Mutating a nanobody against Frisingicoccus (d)CMP kinase

The target, (d)CMP kinase from Frisingicoccus sp. or possibly one domain of it: MIITIDGYSCQGKSYVGRALAEEMGLEFLATGRLVRYVAFLFNQLQDGISDTEVLLQKAVEIMKSTAVCDIVNCEYLETEETERTLKITSEYPFVFEQVVRVIRAYAADRDIVLDGRFTFNIFPHAHRSYYFRSSVQRRASLEVSSKNMSYDEALRYIAFRDSFEKQYDLPERVQIIDLAPDIRAGDLIQYLKNDIRNEG

The starting nanobody: QVQLVESGGGLVQAGGSLRLSCAASGSIRGINLMGWYRQAPGKQRELVAAIDSNGDTYYADSVKGRFTISRDNAKNTVYLQMNSLKPGDTAVYYCNLERMGELLTLEYWGQGTQVTVSS

Structure prediction before any mutation:
Amino acid sequence: MIITIDGYSCQGKSYVGRALAEEMGLEFLATGRLVRYVAFLFNQLQDGISDTEVLLQKAVEIMKSTAVCDIVNCEYLETEETERTLKITSEYPFVFEQVVRVIRAYAADRDIVLDGRFTFNIFPHAHRSYYFRSSVQRRASLEVSSKNMSYDEALRYIAFRDSFEKQYDLPERVQIIDLAPDIRAGDLIQYLKNDIRNEG
Amino acid sequence: QVQLVESGGGLVQAGGSLRLSCAASGSIRGINLMGWYRQAPGKQRELVAAIDSNGDTYYADSVKGRFTISRDNAKNTVYLQMNSLKPGDTAVYYCNLERMGELLTLEYWGQGTQVTVSS
Repeated sequence: MIITIDGYSCQGKSYVGRALAEEMGLEFLATGRLVRYVAFLFNQLQDGISDTEVLLQKAVEIMKSTAVCDIVNCEYLETEETERTLKITSEYPFVFEQVVRVIRAYAADRDIVLDGRFTFNIFPHAHRSYYFRSSVQRRASLEVSSKNMSYDEALRYIAFRDSFEKQYDLPERVQIIDLAPDIRAGDLIQYLKNDIRNEG
Repeated sequence: QVQLVESGGGLVQAGGSLRLSCAASGSIRGINLMGWYRQAPGKQRELVAAIDSNGDTYYADSVKGRFTISRDNAKNTVYLQMNSLKPGDTAVYYCNLERMGELLTLEYWGQGTQVTVSS
């Protein structure tokens, strides 16, 4: 059984995905941590003289030979240094392609919840695919704060962003979950469990 | 590595016009969003205008009708035509690029260009 949970980075998504997996006896993978691990390895391999692509190839080979549980438990994936390096790794499509291959191989024989952005594309035959989206109110409040705009401006910006993001062509099989501002993680987990079990 | 280079800032009298340009160097792949932010001294940076890779636009209320954002996808360049400038438009203007990847969203900033509007 494969379940995908995707969406824009919103508070609590990975927590809900992990808790859902635990309550249903499924494994859990935060897929973004694999790309971060490649960036982390790239930084460790820096020698000041080697070509960027060569170092990324070496980092990818090490990632491919590393147990996935060790990758996802690495403590240094959330650093500012790693964030800066992600801009470099994103310019080399082979990095993403190899990460996707590792994800597919890992999930092939497992009952698993996958947390990411567009993992529903990696697993088009997942038992369930969910796309988490924060409420318009919460998203608007974040835009007011981060972009110094009025609430009405934030609503227009959100409409602009949502129209733009539809270019990802969310398939009909992907269920959009609009998170109410006051939603409790426990209630959401229970809803997902019931949805997964009722159509199985 | 993507680098953003702004140009076109300067000193102008109120009621005047300026055109800002921002060229993105390096490989830009996939769906992206370009825009302009501005920051006056002692104030928080604010979004002025944005344009996506399809040409759809957003404008802050303070500049709507006066500023026009446009882009040239072949050159990976975004422009901001600023008309009817006011002293309150005085700020450092920053170019921004947001790239939508399958696992990550990445954000890039230019160094900024000064716009000063004298009364």

The site was largely helical. Target Phe160, Arg161 and Phe164 faced residues from the binder's CDR loops, target Lys87 to Phe96 met CDR3, CDR1 and the N-terminus, and target Ser145 to Met149 lay against the framework. Numbering runs sequentially along each chain, without an antibody scheme. All structures and binding outcomes were computed, and none was measured. Each round mutated the best design so far, called the incumbent.

Round 1. Asp52Met with Glu98Tyr was expected to lower affinity sharply. Binder Asp52 in CDR2 had rested against target Phe160 and Phe164, while Glu98 in CDR3 had formed a salt bridge with target Arg161. The variant had no reliable pose. Losing the charge pair was a plausible cause, but the two mutations could not be separated, and both were dropped.

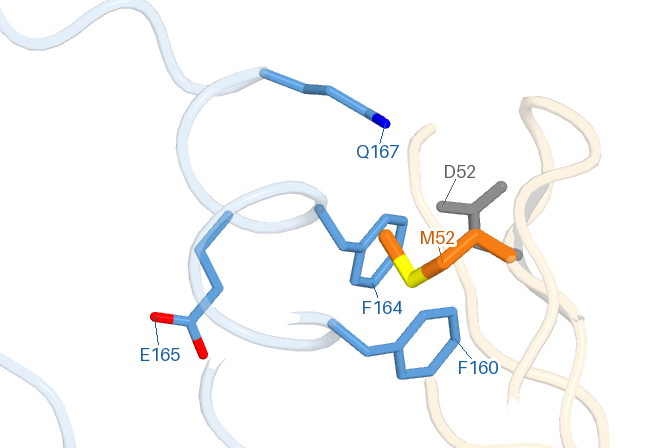
Asp52Met overlaid on the earlier pose near target Phe160 and Phe164, with the old side chain gray, the new one orange and target residues blue. In every panel, a dashed line is a polar contact in that particular model; the text goes by what most predictions agree on, which may be fewer bonds.

Round 2. For Asn32Tyr, the predicted binding verdict was neutral. This CDR1 position only grazed target Phe164 with either side chain, so the ring found little to stack on. Elsewhere, binder Leu103 lost contact with target Phe96. The incumbent stayed.

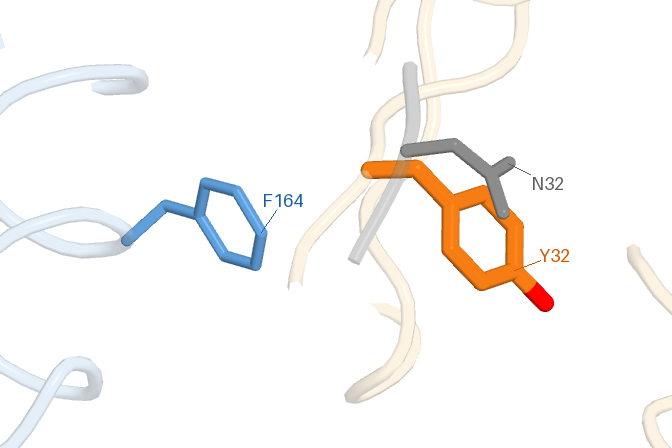
Asn32Tyr beside target Phe164.

Round 3. With Ser53Val, Asn54Phe and Tyr108His, the binder was predicted to bind far more weakly than the incumbent. In CDR2, Ser53 had brushed target Phe164 and Asn54 had hydrogen-bonded to target Gln167; in CDR3, Tyr108 had leaned on target Lys87. Phenylalanine could not have kept that hydrogen bond, but with no dependable pose the cause remained open. None was kept.

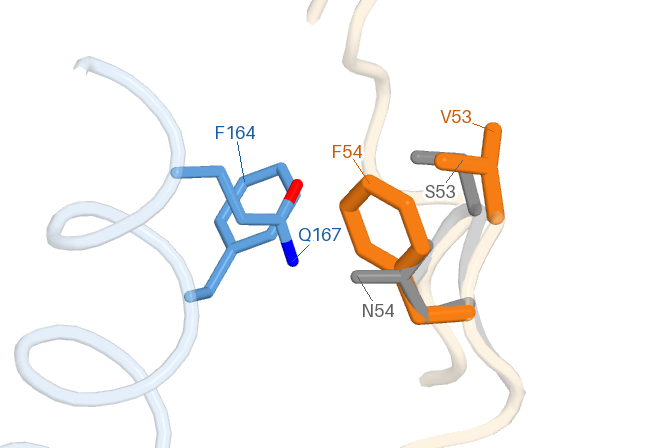
Asn54Phe and Ser53Val overlaid on the earlier pose, near target Phe164 and Gln167.

Round 4. The Asn32Val and Ala50Asn variant was modelled as a much weaker binder, and was discarded. Binder Asn32 had hardly reached target Phe164, whereas Ala50 in CDR2 had sat against target Phe160. A larger, polar amide may have fitted poorly against that ring, though the variant gave no trustworthy pose and neither mutation was tried alone.

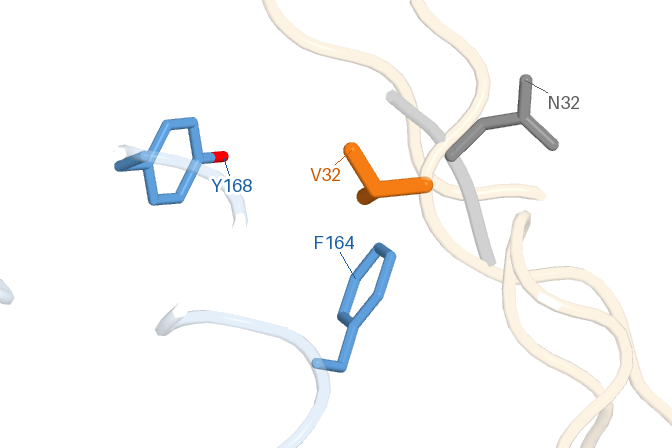
Asn32Val overlaid on the earlier pose, near target Phe164 and Tyr168.

Round 5. Arg29Phe with Ile31Val looked like a wash in the prediction. In CDR1, Arg29 had touched target Pro93, while Phe29 found no lasting partner. The shorter Val31 kept target Phe164 but lost Gln167 and Tyr168. New contacts, including binder Leu103 with target Ile103 and binder Leu104 with target Val35, may have compensated. The incumbent stood.

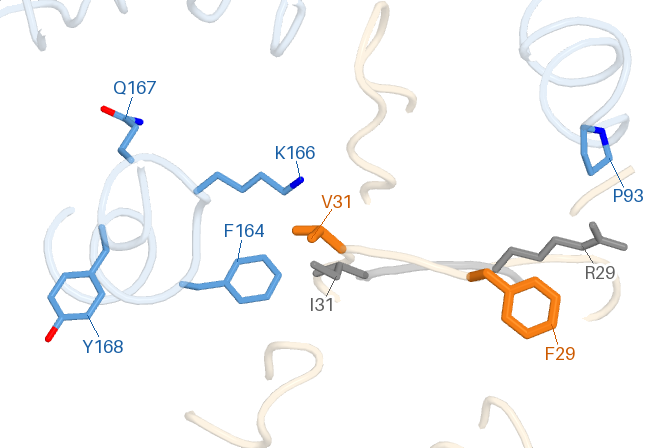
Ile31Val and Arg29Phe, with target Pro93, Phe164, Gln167 and Tyr168.

Round 6. Glu98Arg was expected to lower affinity greatly. It replaced the acidic partner of target Arg161 with another positive charge, and no credible pose emerged. As a lone mutation, it showed that this position mattered, most likely through its salt bridge, which would also account for round 1. Glu98 was retained.

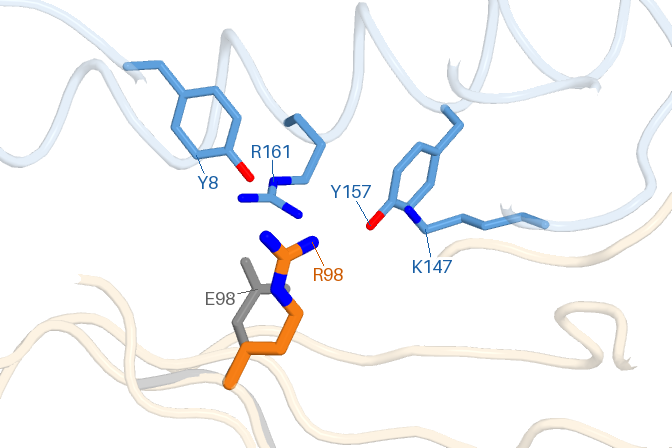
Glu98Arg overlaid on the earlier pose, near target Tyr8, Lys147, Tyr157 and Arg161.

Round 7. For Asp56Gly, Leu103Gly and Thr105Pro, the computed verdict was unfavorable. Position 56 in CDR2 remained at the edge of target Phe160. In CDR3, Gly103 gave up the leucine's packing on target Val35 and Phe96, and Pro105 exchanged a hydrogen bond to target Arg117 for contact with target Tyr8. Binder Glu102 and Leu106 also lost contacts, suggesting that glycine and proline had together unsettled the loop. All three were dropped.

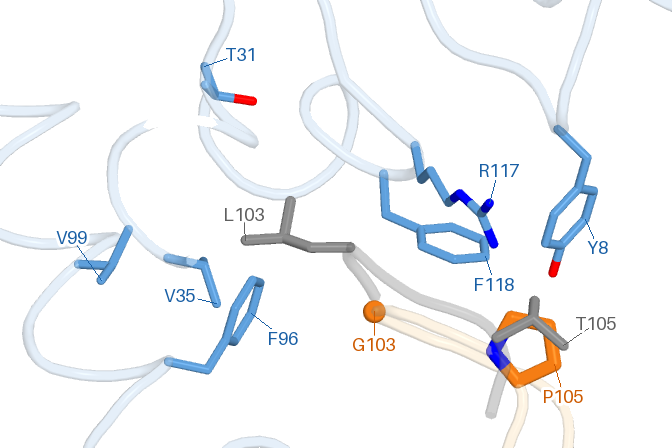
Leu103Gly and Thr105Pro, with target Tyr8, Val35, Phe96 and Arg117.

Round 8. With Asn54Glu, the binder was predicted to bind about as strongly as the incumbent. The glutamate still lay against target Gln167 but lacked the asparagine's hydrogen bond, so that bond appeared dispensable. Asn54 stayed.

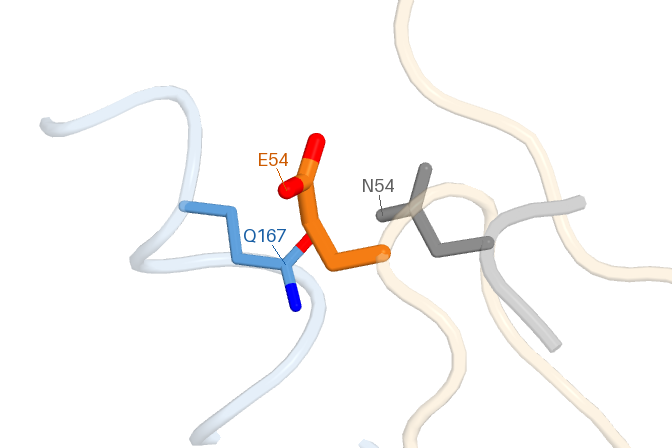
Asn54Glu beside target Gln167.

Round 9. The Ser53Ile, Gly101Tyr and Leu103Ala variant was no different from the incumbent in modelled binding. Ile53 stayed peripheral, skimming target Gln167 instead of Phe164. In CDR3, Tyr101 reached target Ser90, where glycine had only brushed Arg117 and Phe118. Ala103 gave up the packing on target Val35 and Phe96, and binder Leu106 left Ser90. Gains and losses may have cancelled, and nothing was carried forward.

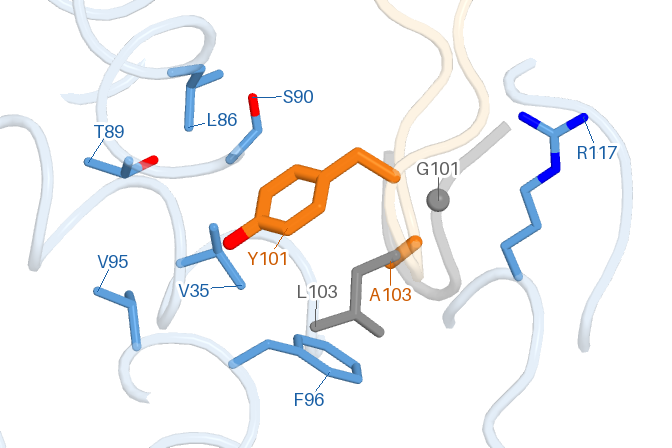
Leu103Ala and Gly101Tyr, with target Val35, Ser90, Phe96 and Arg117.

Round 10. Gly101Leu looked like an improvement in the prediction, and became the incumbent. The leucine made only glancing contact with target Ser90, Arg117 and Phe118. Binder Leu104 moved from target Leu86 to Val35, and binder Leu106 left Ser90. These contacts did not explain the gain well; replacing a flexible glycine may have helped to set the shape of CDR3.

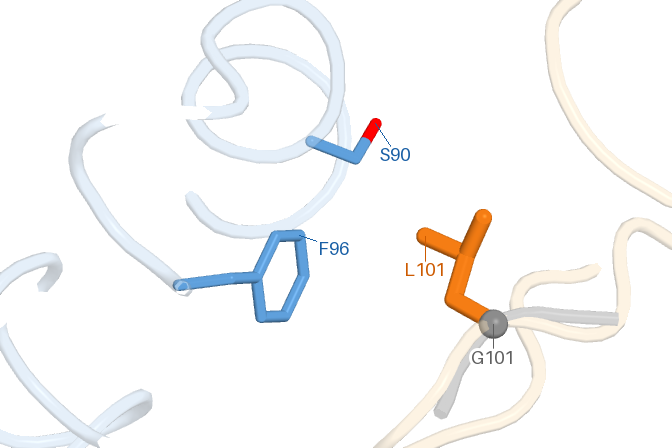
Gly101Leu near target Ser90 and Phe96.

Round 11. Tyr58Met, Glu98Lys and Arg99Gln together were expected to lower affinity sharply. In CDR2, Tyr58 had covered target Arg156, Tyr157 and Phe160. In CDR3, Glu98 and Arg99 had formed salt bridges with target Arg161 and Glu91, respectively. No reliable pose remained. Charge reversal at position 98 might have sufficed, as in round 6, leaving the other mutations unjudged. All were rejected.

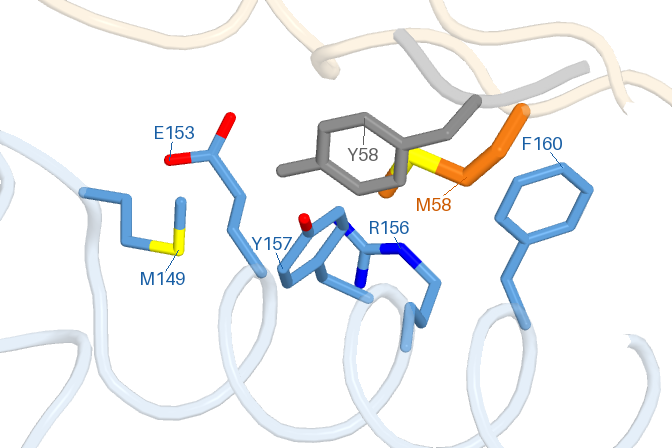
Tyr58Met, with target Met149, Arg156, Tyr157 and Phe160.

Round 12. For Ser27Tyr, the predicted verdict was neutral. The CDR1 serine had just reached target Glu91, and the tyrosine held no steady contact, so the added bulk seemed to go unused. Binder Met100 picked up target Tyr8, but the incumbent stayed.

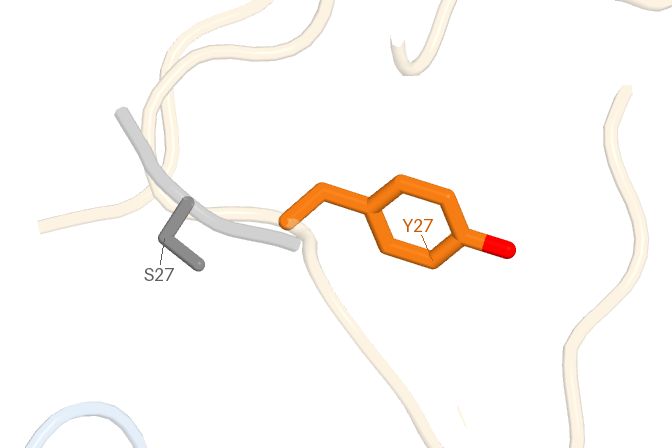
Ser27Tyr, with no target residue near enough to be drawn.

Round 13. With Met100Tyr, the binder was computed to bind about as strongly as the incumbent. The CDR3 methionine had lain against target Phe164 and Glu165. Tyrosine kept Phe164, reached Tyr8 and Arg117, and hydrogen-bonded to Arg161, while binder Leu104 regained target Leu86. The richer contacts brought no clear predicted benefit, and the mutation was not adopted in this round.

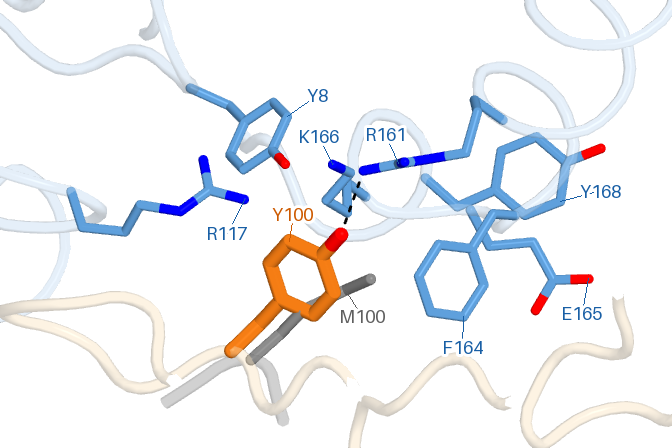
Met100Tyr, with target Tyr8, Arg117, Arg161, Phe164 and Glu165.

Round 14. The Arg29Trp, Tyr58Phe and Leu104Ile variant was modelled as a stronger binder, and became the incumbent. Trp29 kept target Pro93, added Phe96 and hydrogen-bonded to the Ser90 backbone, as an indole NH can. Phe58 added target Met149 to the tyrosine's contacts, and Ile104 added target Phe96 to Val35. Binder Glu102 gained a backbone hydrogen bond with target Arg117, while Thr105 lost its bond to that residue. Broader hydrophobic coverage probably helped, but no single mutation could be credited.

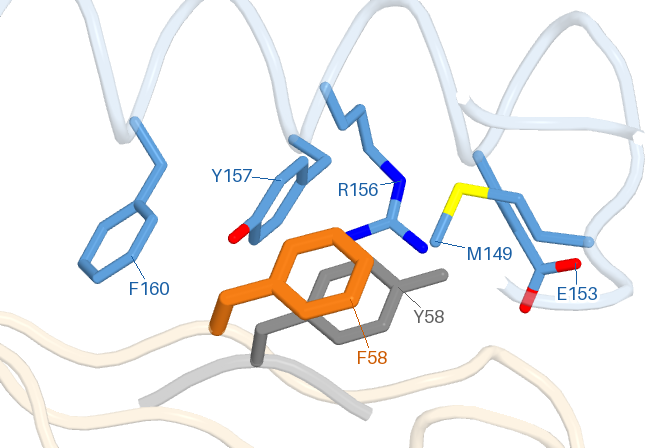
Tyr58Phe, with target Met149, Arg156, Tyr157 and Phe160.

Round 15. Asp52Ala with Phe58His looked like a wash in the model. Ala52 still touched target Phe164, suggesting that the acid was not essential. His58 kept target Arg156, Tyr157 and Phe160 but lost Met149. Binder Tyr59 lost a backbone hydrogen bond to Arg156, and binder Asp56 gained contact with Phe160. Neither mutation was kept.

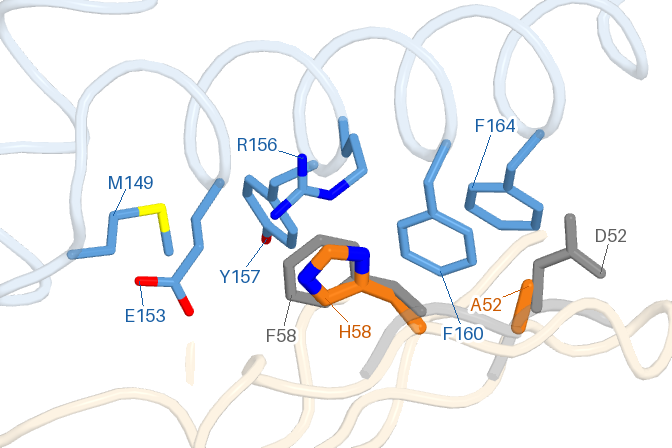
Phe58His and Asp52Ala, with target Met149, Tyr157, Phe160 and Phe164.

Round 16. Asp52Ile with Phe58Tyr was expected to leave affinity intact. Ile52 spanned target Phe160 and Phe164, while Tyr58 lost target Met149. Binder Ser53 took over the hydrogen bond to target Gln167 from Asn54, and binder Asp56 bonded to target Ser163. CDR2 seemed able to trade contacts at little cost, and the incumbent stayed.

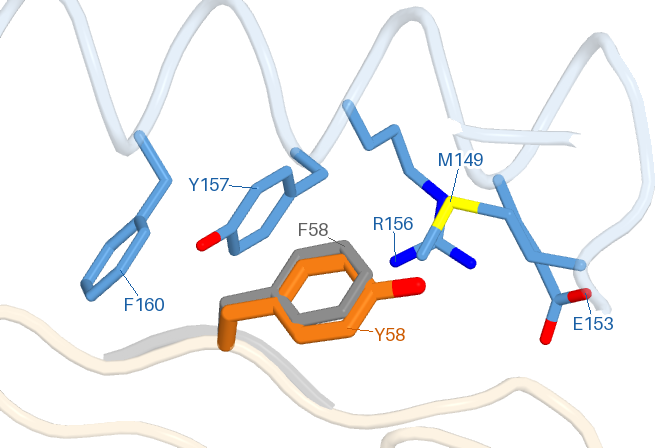
Phe58Tyr, with target Met149, Arg156, Tyr157 and Phe160.

Round 17. For Met100Tyr with Glu102Pro, the predicted verdict was favorable, and both were carried forward. Tyr100 kept target Phe164, added Arg117 and Tyr168, and hydrogen-bonded to Arg161. Glu102 had made backbone hydrogen bonds with target Arg117 and Phe118 and touched Ile122; Pro102 lay against target Phe96 instead. Binder Thr105 recovered its bond to Arg117. Because Met100Tyr alone had been neutral on an earlier incumbent, proline may have contributed by stiffening CDR3, but it was never tested alone.

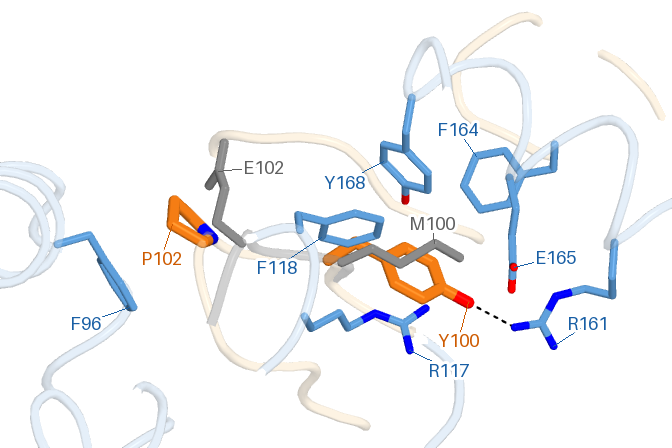
Met100Tyr and Glu102Pro, with target Phe96, Arg117, Arg161, Phe164 and Tyr168.

Round 18. With Trp29Phe and Tyr100Arg, the binder was predicted to bind more weakly than the incumbent. Phe29 preserved the packing on target Glu91, Pro93 and Phe96 but could not hydrogen-bond to the Ser90 backbone. Arg100 gained a salt bridge with target Glu165 and a hydrogen bond to Tyr8, yet left Phe164 and Tyr168 and brought positive charge close to Arg161. Either mutation could have been responsible, and both were dropped.

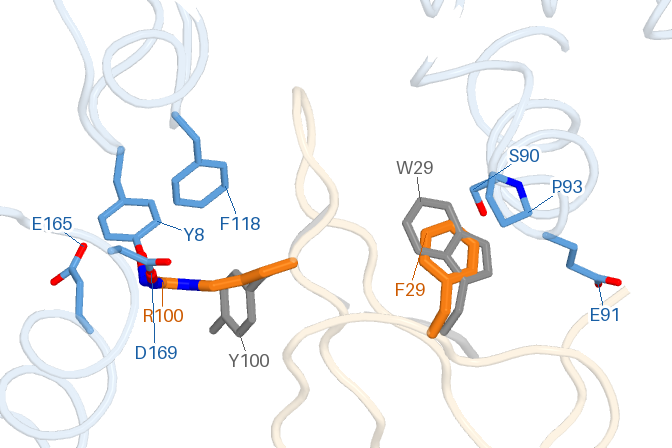
Tyr100Arg and Trp29Phe, with target Tyr8, Ser90, Pro93, Phe118 and Glu165.

The best design came from round 17 and carried Arg29Trp, Tyr58Phe, Met100Tyr, Gly101Leu, Glu102Pro and Leu104Ile. It had a confidently modelled interface and was predicted to bind far better than the starting nanobody.

Its sequence: QVQLVESGGGLVQAGGSLRLSCAASGSIWGINLMGWYRQAPGKQRELVAAIDSNGDTFYADSVKGRFTISRDNAKNTVYLQMNSLKPGDTAVYYCNLERYLPLITLEYWGQGTQVTVSS

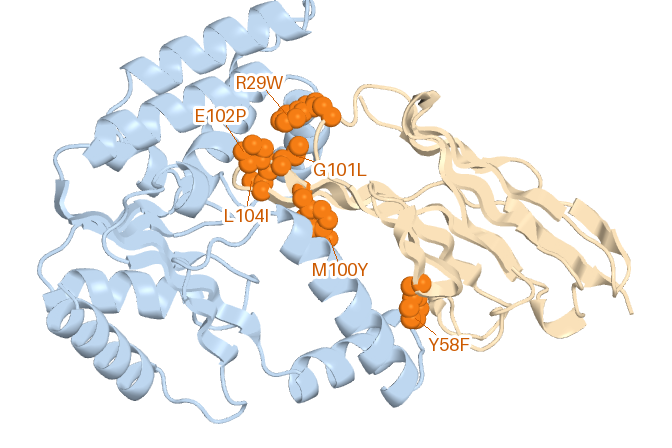
The final complex, with the target pale blue, the binder pale orange and side chains that differ from the start as orange spheres.

The predictions favored, above all, glutamate at binder position 98 opposite target Arg161. They also favored hydrophobic cover around target Phe96, supplied by binder Trp29, Leu101, Pro102 and Ile104, with Leu103 on nearby target Val35. Of the adopted mutations, only Gly101Leu gave a predicted gain by itself. On the Phe160 and Phe164 face, the preferred binder had a small Ala50, an aromatic ring at 58 (Phe, Tyr or His) and an uncharged side chain at 100, with tyrosine also bonding to Arg161. Binder Leu33 on that face and the framework contacts around target Lys147 persisted but were never mutated. Binder positions 27, 32, 52 and 54 accepted some substitutions without predicted gain.

The predictions argued most clearly against replacing Glu98, particularly with a positive residue. With less certainty, because these came in combinations, they also disfavored asparagine at 50, glycine at 103 with proline at 105, and arginine at 100 with phenylalanine in place of Trp29.